Researcher: The target is Vng6269c from Halobacterium: MTTHAPTAIPERTTEEWTVTQTDDVVQVTITRTVAPRNRVDGFLFDLFDADRDRKLVLDAVGATVWRACDGTNTVADIASRVADEHDAERVAPVEETLGHFLMQLGEKDLLRFEE

The starting design is a nanobody: QVQLVESGGGLVQAGGSLRLSCAASGLISSLGRMAWFRRAPGKEREFVAAISLSGGSTYYADSVKGRFTISRDHAKNTVSLQMNSLRPEDTAVYYCAALSKNYLPFTNGPEGFAYWGQGTRVTVSA

Folding the sequences together gives this model.
Amino acid sequence: MTTHAPTAIPERTTEEWTVTQTDDVVQVTITRTVAPRNRVDGFLFDLFDADRDRKLVLDAVGATVWRACDGTNTVADIASRVADEHDAERVAPVEETLGHFLMQLGEKDLLRFEE
Amino acid sequence: QVQLVESGGGLVQAGGSLRLSCAASGLISSLGRMAWFRRAPGKEREFVAAISLSGGSTYYADSVKGRFTISRDHAKNTVSLQMNSLRPEDTAVYYCAALSKNYLPFTNGPEGFAYWGQGTRVTVSA
């Protein structure tokens, strides 16, 4: 798997997300609806997995990234924002970690990337 | 509800090896990542290694890279930590932890992990 180039521009694919702030802790919760499966496999999976509306919670740094993925910022721009808004020691190495984080969101179809 | 049980700790001489195991039970389909943390006497918990349960990607703290290997056995729902070239500085209680697939932290800090084992003690003698 290869991370996206620093010049790539990620954009959220959904508007179904909320920001929660408790004291100084910011989180994002993304709601996505799992597409229906075929009747047989879906029946077996549903018996063992009750969560049909999957929520994904992002921590404070992930929330910064997600909110910046509005189709106007490059990966490099987002890395700078993360470094500016968060303790560098807690987020380093920013570029590598951000690349993996964006790839995980892309694999969940939560981001699209424009080159 | 997920339960994690560690095993494999013990006493070993410097330069030696140990293999830790973490057995997961309960609602294990809800897990997205498993990890090892450790706490040395008088110190805070620190990240050691993690493995993604969806893609199999592995992550290591700089202090253990090249010496420790995290792996999983899909059939037994276990995650192992192979620890080679052990040093006295590796002496700690080692904890298995698990992250829900509903949570995606930016880094591998301990505050994001919902489930924790009770720990297994590793002592490395000089």

How does it sit?

Modeller: Every structure and binding change here is a computational prediction, not a measurement. Numbering is sequential along each chain, without an antibody scheme.

CDR3 supplies most of the interface. Its Asn102 and Leu104 form backbone hydrogen bonds with target strand residue Val57, while its Tyr103 rests against that valine. Binder Leu104 lies between this strand and a helix, and binder Phe106 fills a largely hydrophobic pocket of target Val61, Val65, Val82, Val91, Thr97, Leu98 and Phe101. In CDR1, Arg33 hydrogen-bonds to target Gln104. Each candidate is compared with the template, the best design so far.

Researcher: What does the binder replacement Tyr59Asn do in CDR2?

Modeller: Predicted binding is about the same, so the template stays. The tyrosine only grazes target His100, and losing that contact appears to cost little.

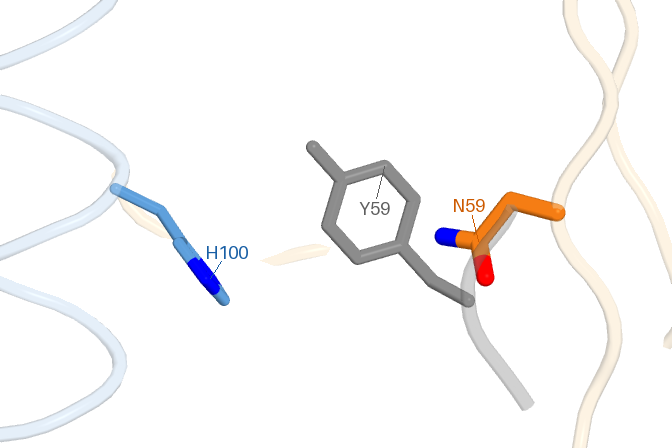
Tyr59Asn near target His100, with the old side chain gray, the new one orange and target residues blue. Throughout, dashed lines are the polar contacts of just the one model drawn; the text counts only contacts that most of the models share.

Researcher: And Glu111Asp in CDR3?

Modeller: It is expected to bind about equally well and is not kept. Neither acidic side chain makes a lasting target contact.

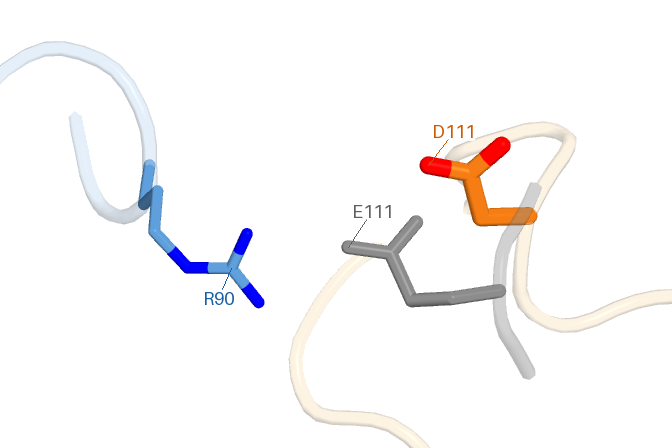
Glu111Asp with target Arg90.

Researcher: What about Asn102Phe/Tyr103Glu/Leu104Phe?

Modeller: This candidate is predicted to bind far worse. It rewrites the segment that pairs with the target strand at Val57, and no reliable pose emerges. Disturbed packing is plausible, but the replacements cannot be judged separately.

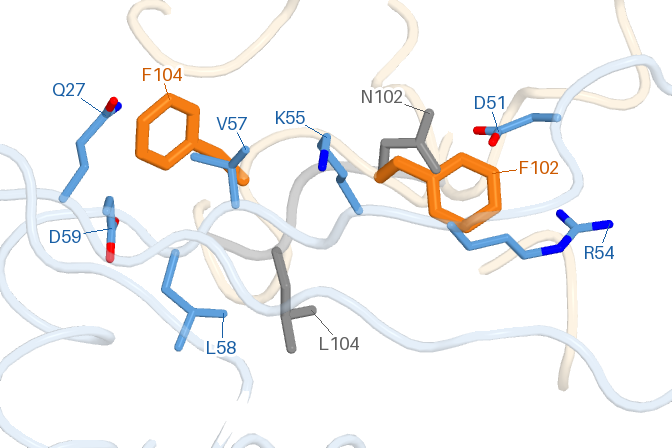
Leu104Phe and Asn102Phe overlaid on the earlier pose, near target Lys55, Val57 and Leu58.

Researcher: How does Pro105Asp fare?

Modeller: It is predicted to destabilize the complex severely. The proline lightly touches target Asp59 and Phe101. The candidate cannot be placed with confidence, but a carboxylate beside target Asp59 would probably be repelled, and losing proline may loosen the loop.

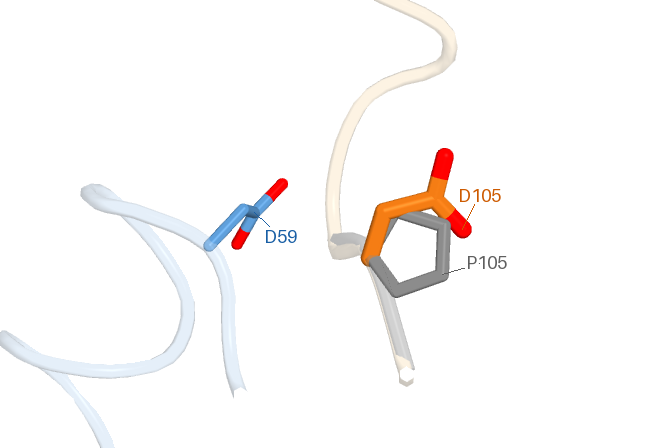
Pro105Asp beside target Asp59.

Researcher: And Leu104Trp/Pro105Ile/Phe106Arg?

Modeller: Predicted binding is far weaker, with no dependable pose. Both hydrophobic anchors around target Phe101 change together. Tryptophan may be too bulky, and arginine would bring charge into a nonpolar pocket, though neither effect is isolated.

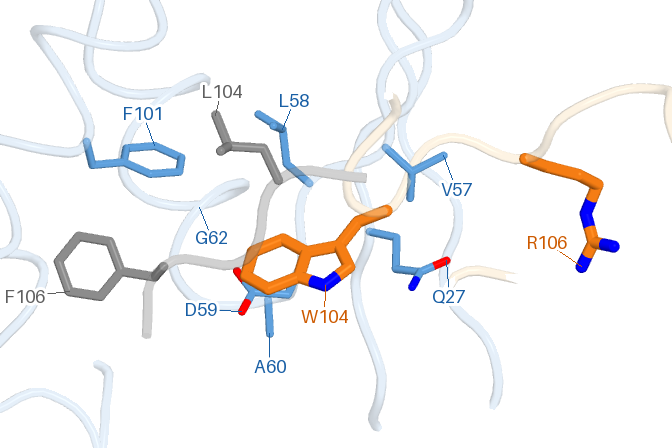
Leu104Trp and Phe106Arg overlaid on the earlier pose, near target Leu58, Asp59 and Phe101.

Researcher: What happens with Ser29Thr/Pro105Ser/Phe106Tyr?

Modeller: It is expected to be a weaker binder. Position 29 in CDR1 stays off the target, and binder Ser105 keeps proline's light contacts. The tyrosine occupies the pocket, gaining a hydrogen bond to the backbone of target Leu98 but losing target Val82. Burying a hydroxyl may cost more than that bond returns, although the other replacements could contribute.

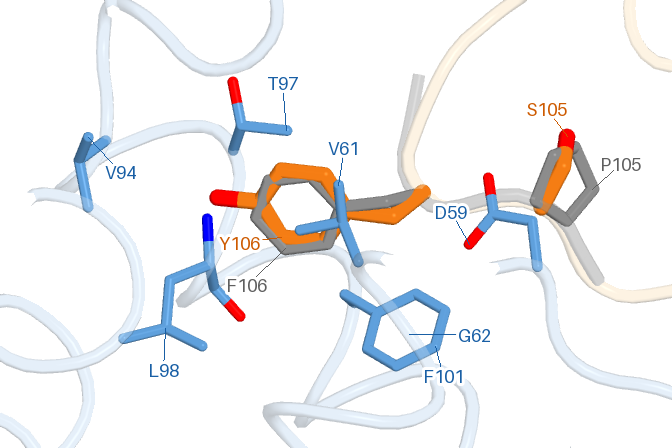
Phe106Tyr and Pro105Ser with target Asp59, Leu98 and Phe101.

Researcher: What about Asn102Thr/Asn108Leu/Pro110Ala, all in CDR3?

Modeller: Predicted binding is essentially unchanged, and the template stands. Threonine preserves the backbone bond to target Val57, which needs no particular side-chain atom. The other two positions have no steady contact before or after.

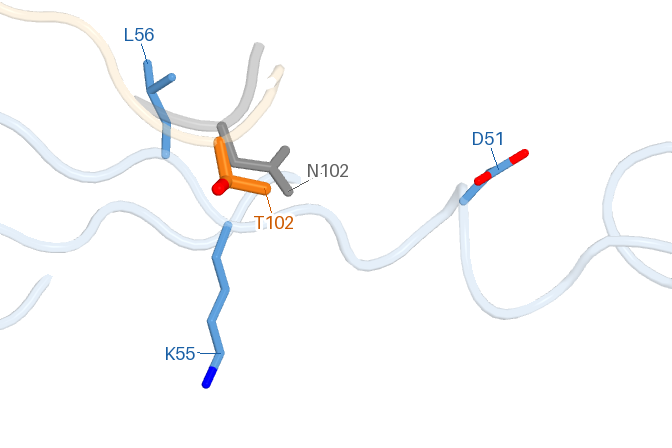
Asn102Thr near target Asp51, Lys55 and Leu56.

Researcher: And Tyr103Leu alone?

Modeller: The candidate is predicted to bind much worse. Tyrosine lies against target Val57, whereas leucine yields no trustworthy pose. Hydrophobicity alone seems insufficient here, so the flat ring or its hydroxyl may matter.

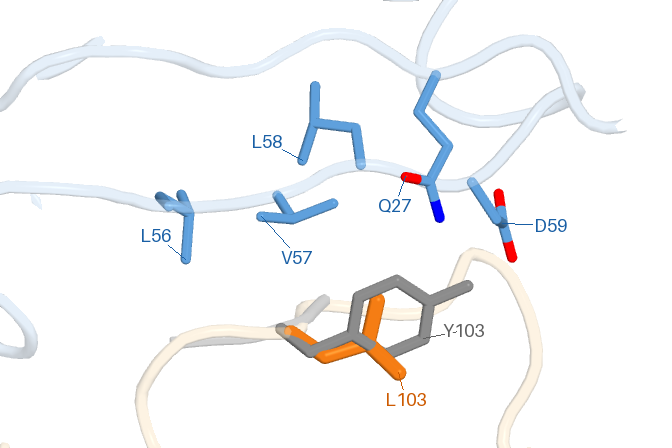
Tyr103Leu with target Gln27, Val57 and Asp59.

Researcher: What does Phe106Gln do?

Modeller: It is predicted to destabilize the complex greatly, leaving the pose uncertain. A polar amide is probably a poor substitute for a ring enclosed by the target's valines, Leu98 and Phe101.

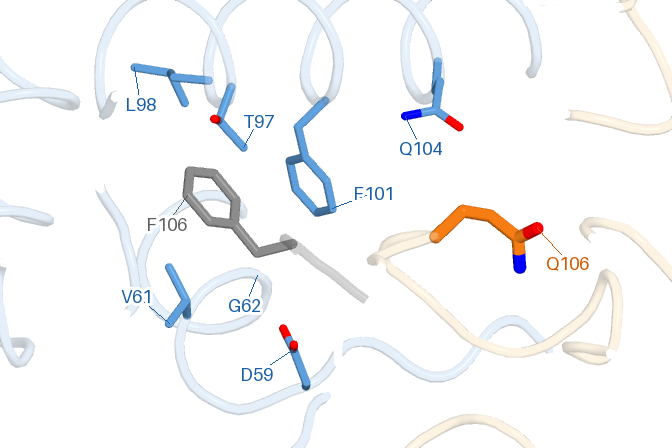
Phe106Gln overlaid on the earlier pose, near target Val61, Leu98 and Phe101.

Researcher: How about Ser57Ile/Tyr59Arg/Pro105Lys?

Modeller: Predicted binding is stronger, and this becomes the template. In CDR2, Ile57 packs against target His100 where serine had no steady contact, while Arg59 only skims that helix. Binder Lys105 leans on target Asp59, plausibly helped by their opposite charges. That aspartate also gains packing from binder Tyr103 and backbone hydrogen bonds from binder Leu104 and Thr107. No single replacement can take the credit.

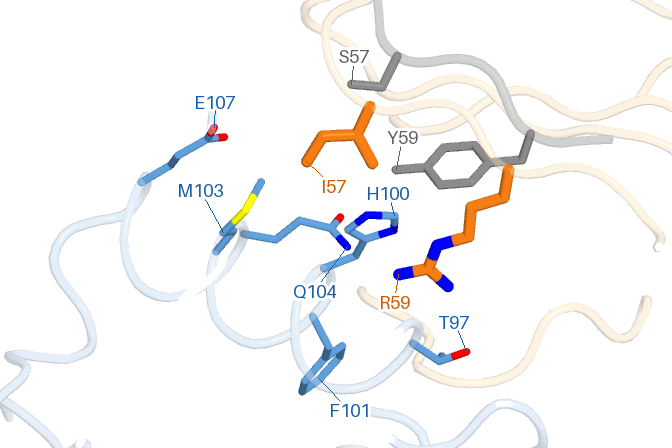
Tyr59Arg and Ser57Ile with target His100, Met103 and Gln104.

Researcher: From there, what does Arg59Asn do?

Modeller: It is expected to be a much stronger binder and is carried forward. Asparagine settles against target His100, and binder Ile57 now reaches target Glu107, although framework Asp62 comes near the like-charged target Glu96. Since asparagine was no better than tyrosine earlier, the gain may reflect removing an ill-fitting arginine, or a fit that depends on the new neighbours.

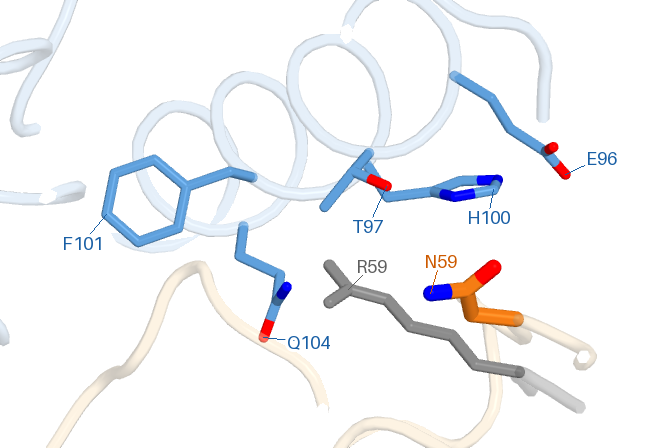
Arg59Asn with target Glu96, Thr97 and His100.

Researcher: And Gly56Ile/Asn102Tyr/Asn108Ser?

Modeller: This is predicted to bind far worse. Binder Tyr102 keeps the backbone pairing and adds packing and a hydrogen bond with target Arg54. Binder position 108 still grazes target Thr97, while position 56 loses a faint contact with target Met1. These contacts do not explain the drop; CDR2 may need glycine's backbone freedom.

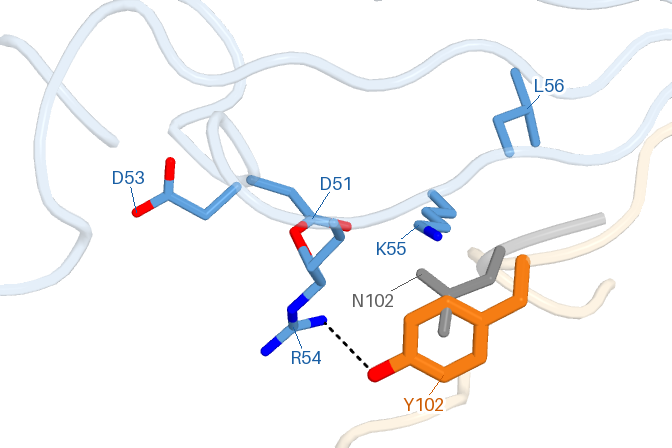
Asn102Tyr near target Asp53, Arg54 and Lys55.

Researcher: What about Phe106Asn?

Modeller: Predicted binding is much weaker, and no convincing pose remains. Like glutamine, asparagine is polar, and being shorter it would probably leave even more of the pocket empty.

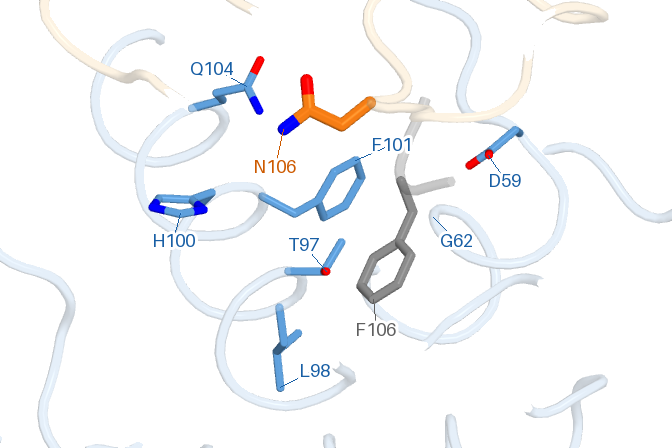
Phe106Asn overlaid on the earlier pose, near target Thr97, Leu98 and Phe101.

Researcher: How does Ser54Arg fare in CDR2?

Modeller: It is predicted to destabilize the complex substantially. Serine hydrogen-bonds to target Glu107, but arginine finds no steady partner despite its complementary charge. Binder Ile57 also loses target Met103, Gln104 and Glu107, suggesting that the long side chain displaces CDR2. A new hydrogen bond from binder Tyr103 to target Gln27 apparently cannot compensate.

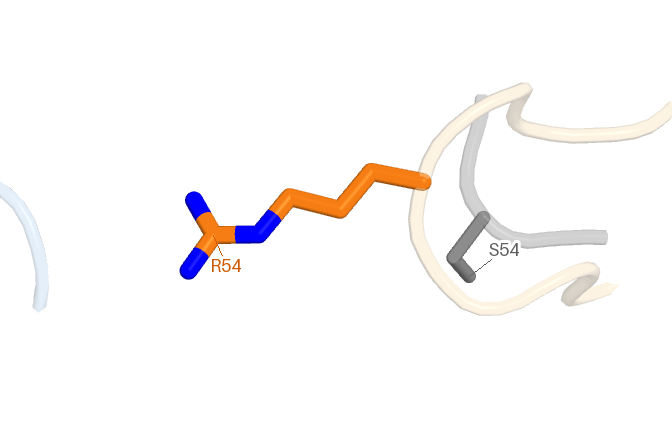
Ser54Arg with the old binder overlaid on the new pose and no target residue close enough to draw.

Researcher: And Arg33Asn in CDR1?

Modeller: This candidate is predicted to bind better and becomes the template. In the preceding template, the arginine only brushes target Gln104. Asparagine hydrogen-bonds to it, so the shorter amide seems to suit the gap, even though binder Ile57 loses contact with target Glu107.

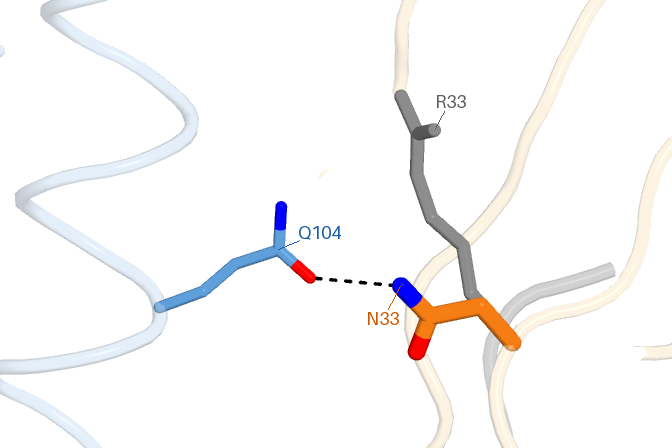
Arg33Asn beside target Gln104.

Researcher: What does Asn102Thr do on its own?

Modeller: Predicted binding hardly moves, so asparagine stays. Threonine gives up a hydrogen bond to the backbone of target Arg52 and packing against target Lys55. It retains the backbone bond with target Val57, apparently the more important interaction.

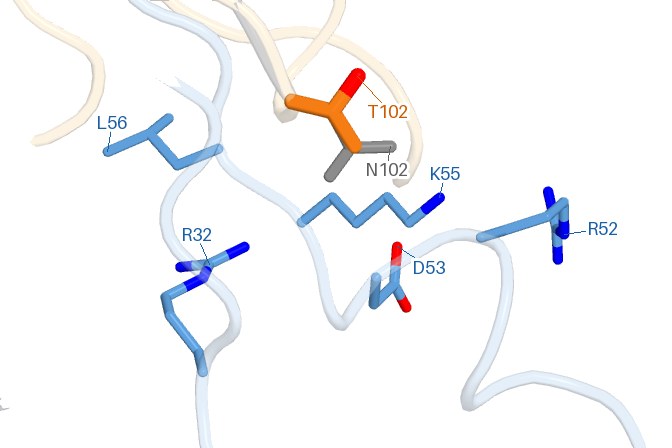
Asn102Thr with target Arg52, Lys55 and Leu56.

Researcher: What about Gly56Leu/Ile57Gln/Phe106Leu?

Modeller: It is expected to be a far weaker binder. Binder Leu106 remains in the pocket but misses target Val65, Val82, Val91 and Leu98. Binder Gln57 keeps target His100 but loses Met1, Met103 and Gln104. Binder position 56 also leaves target Met1, and binder Asn59 no longer packs against His100. Both patches thin out, so either could be responsible.

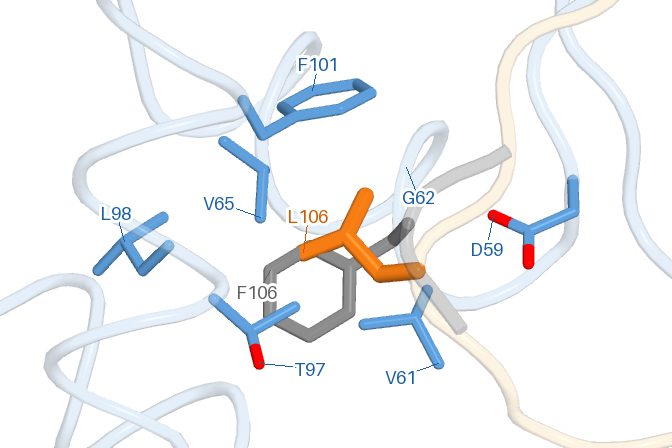
Phe106Leu with target Val61, Val65, Leu98 and Phe101.

Researcher: And Leu104Phe alone?

Modeller: Predicted binding is far weaker. Phenylalanine touches the same target residues, Leu56, Leu58, Phe101, Gln104 and Leu105, and keeps the backbone bonds, while binder Ile57 regains target Glu107. The contacts leave the loss unexplained, though a rigid ring may strain a space that suits leucine.

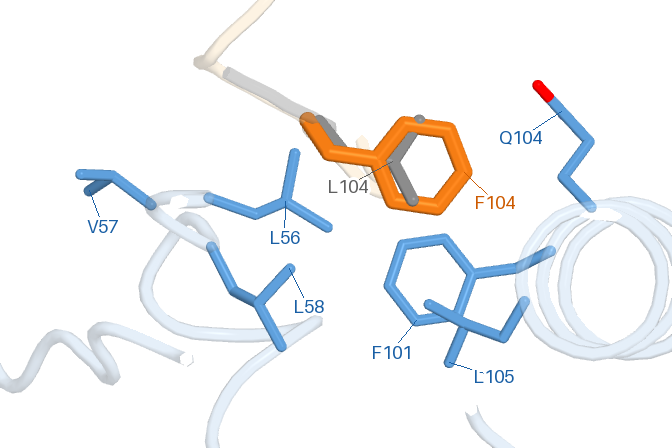
Leu104Phe among target Leu56, Leu58, Phe101 and Leu105.

Researcher: Which design is best overall?

Modeller: The one carrying Arg33Asn/Ser57Ile/Tyr59Asn/Pro105Lys, which is predicted to bind far better than the start and has a confidently modelled interface: QVQLVESGGGLVQAGGSLRLSCAASGLISSLGNMAWFRRAPGKEREFVAAISLSGGITNYADSVKGRFTISRDHAKNTVSLQMNSLRPEDTAVYYCAALSKNYLKFTNGPEGFAYWGQGTRVTVSA

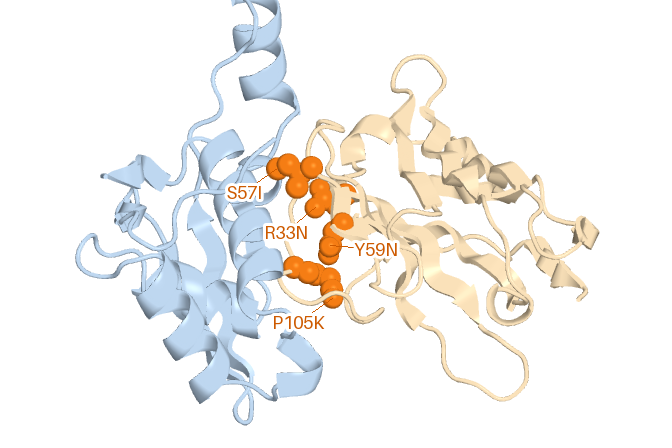
The final complex, with the target pale blue, the binder pale orange and side chains that differ from the start as orange spheres.

Researcher: What does this target want from a binder?

Modeller: The predictions favor a CDR3 whose backbone hydrogen-bonds to target Val57 and Asp59 while presenting closely fitted side chains: Tyr103 against the strand, Leu104 between strand and helix, and Phe106 deep in the hydrophobic pocket. Binder position 102 accepts asparagine or threonine. At 105, lysine appears to suit the neighbouring target Asp59, though its contribution is never isolated.

Along the target helix from His100 to Glu107, they favor compact polar binder residues, Asn33, Ser54 and Asn59, together with hydrophobic Ile57. Framework Lys65 adds a salt bridge to target Glu96.

They disfavor polar amides at binder position 106, leucine at 103, phenylalanine at 104, aspartate at 105, and arginine at 54 or 59. Bulky replacements for binder Gly56 are also suspect, although they appear only alongside other changes.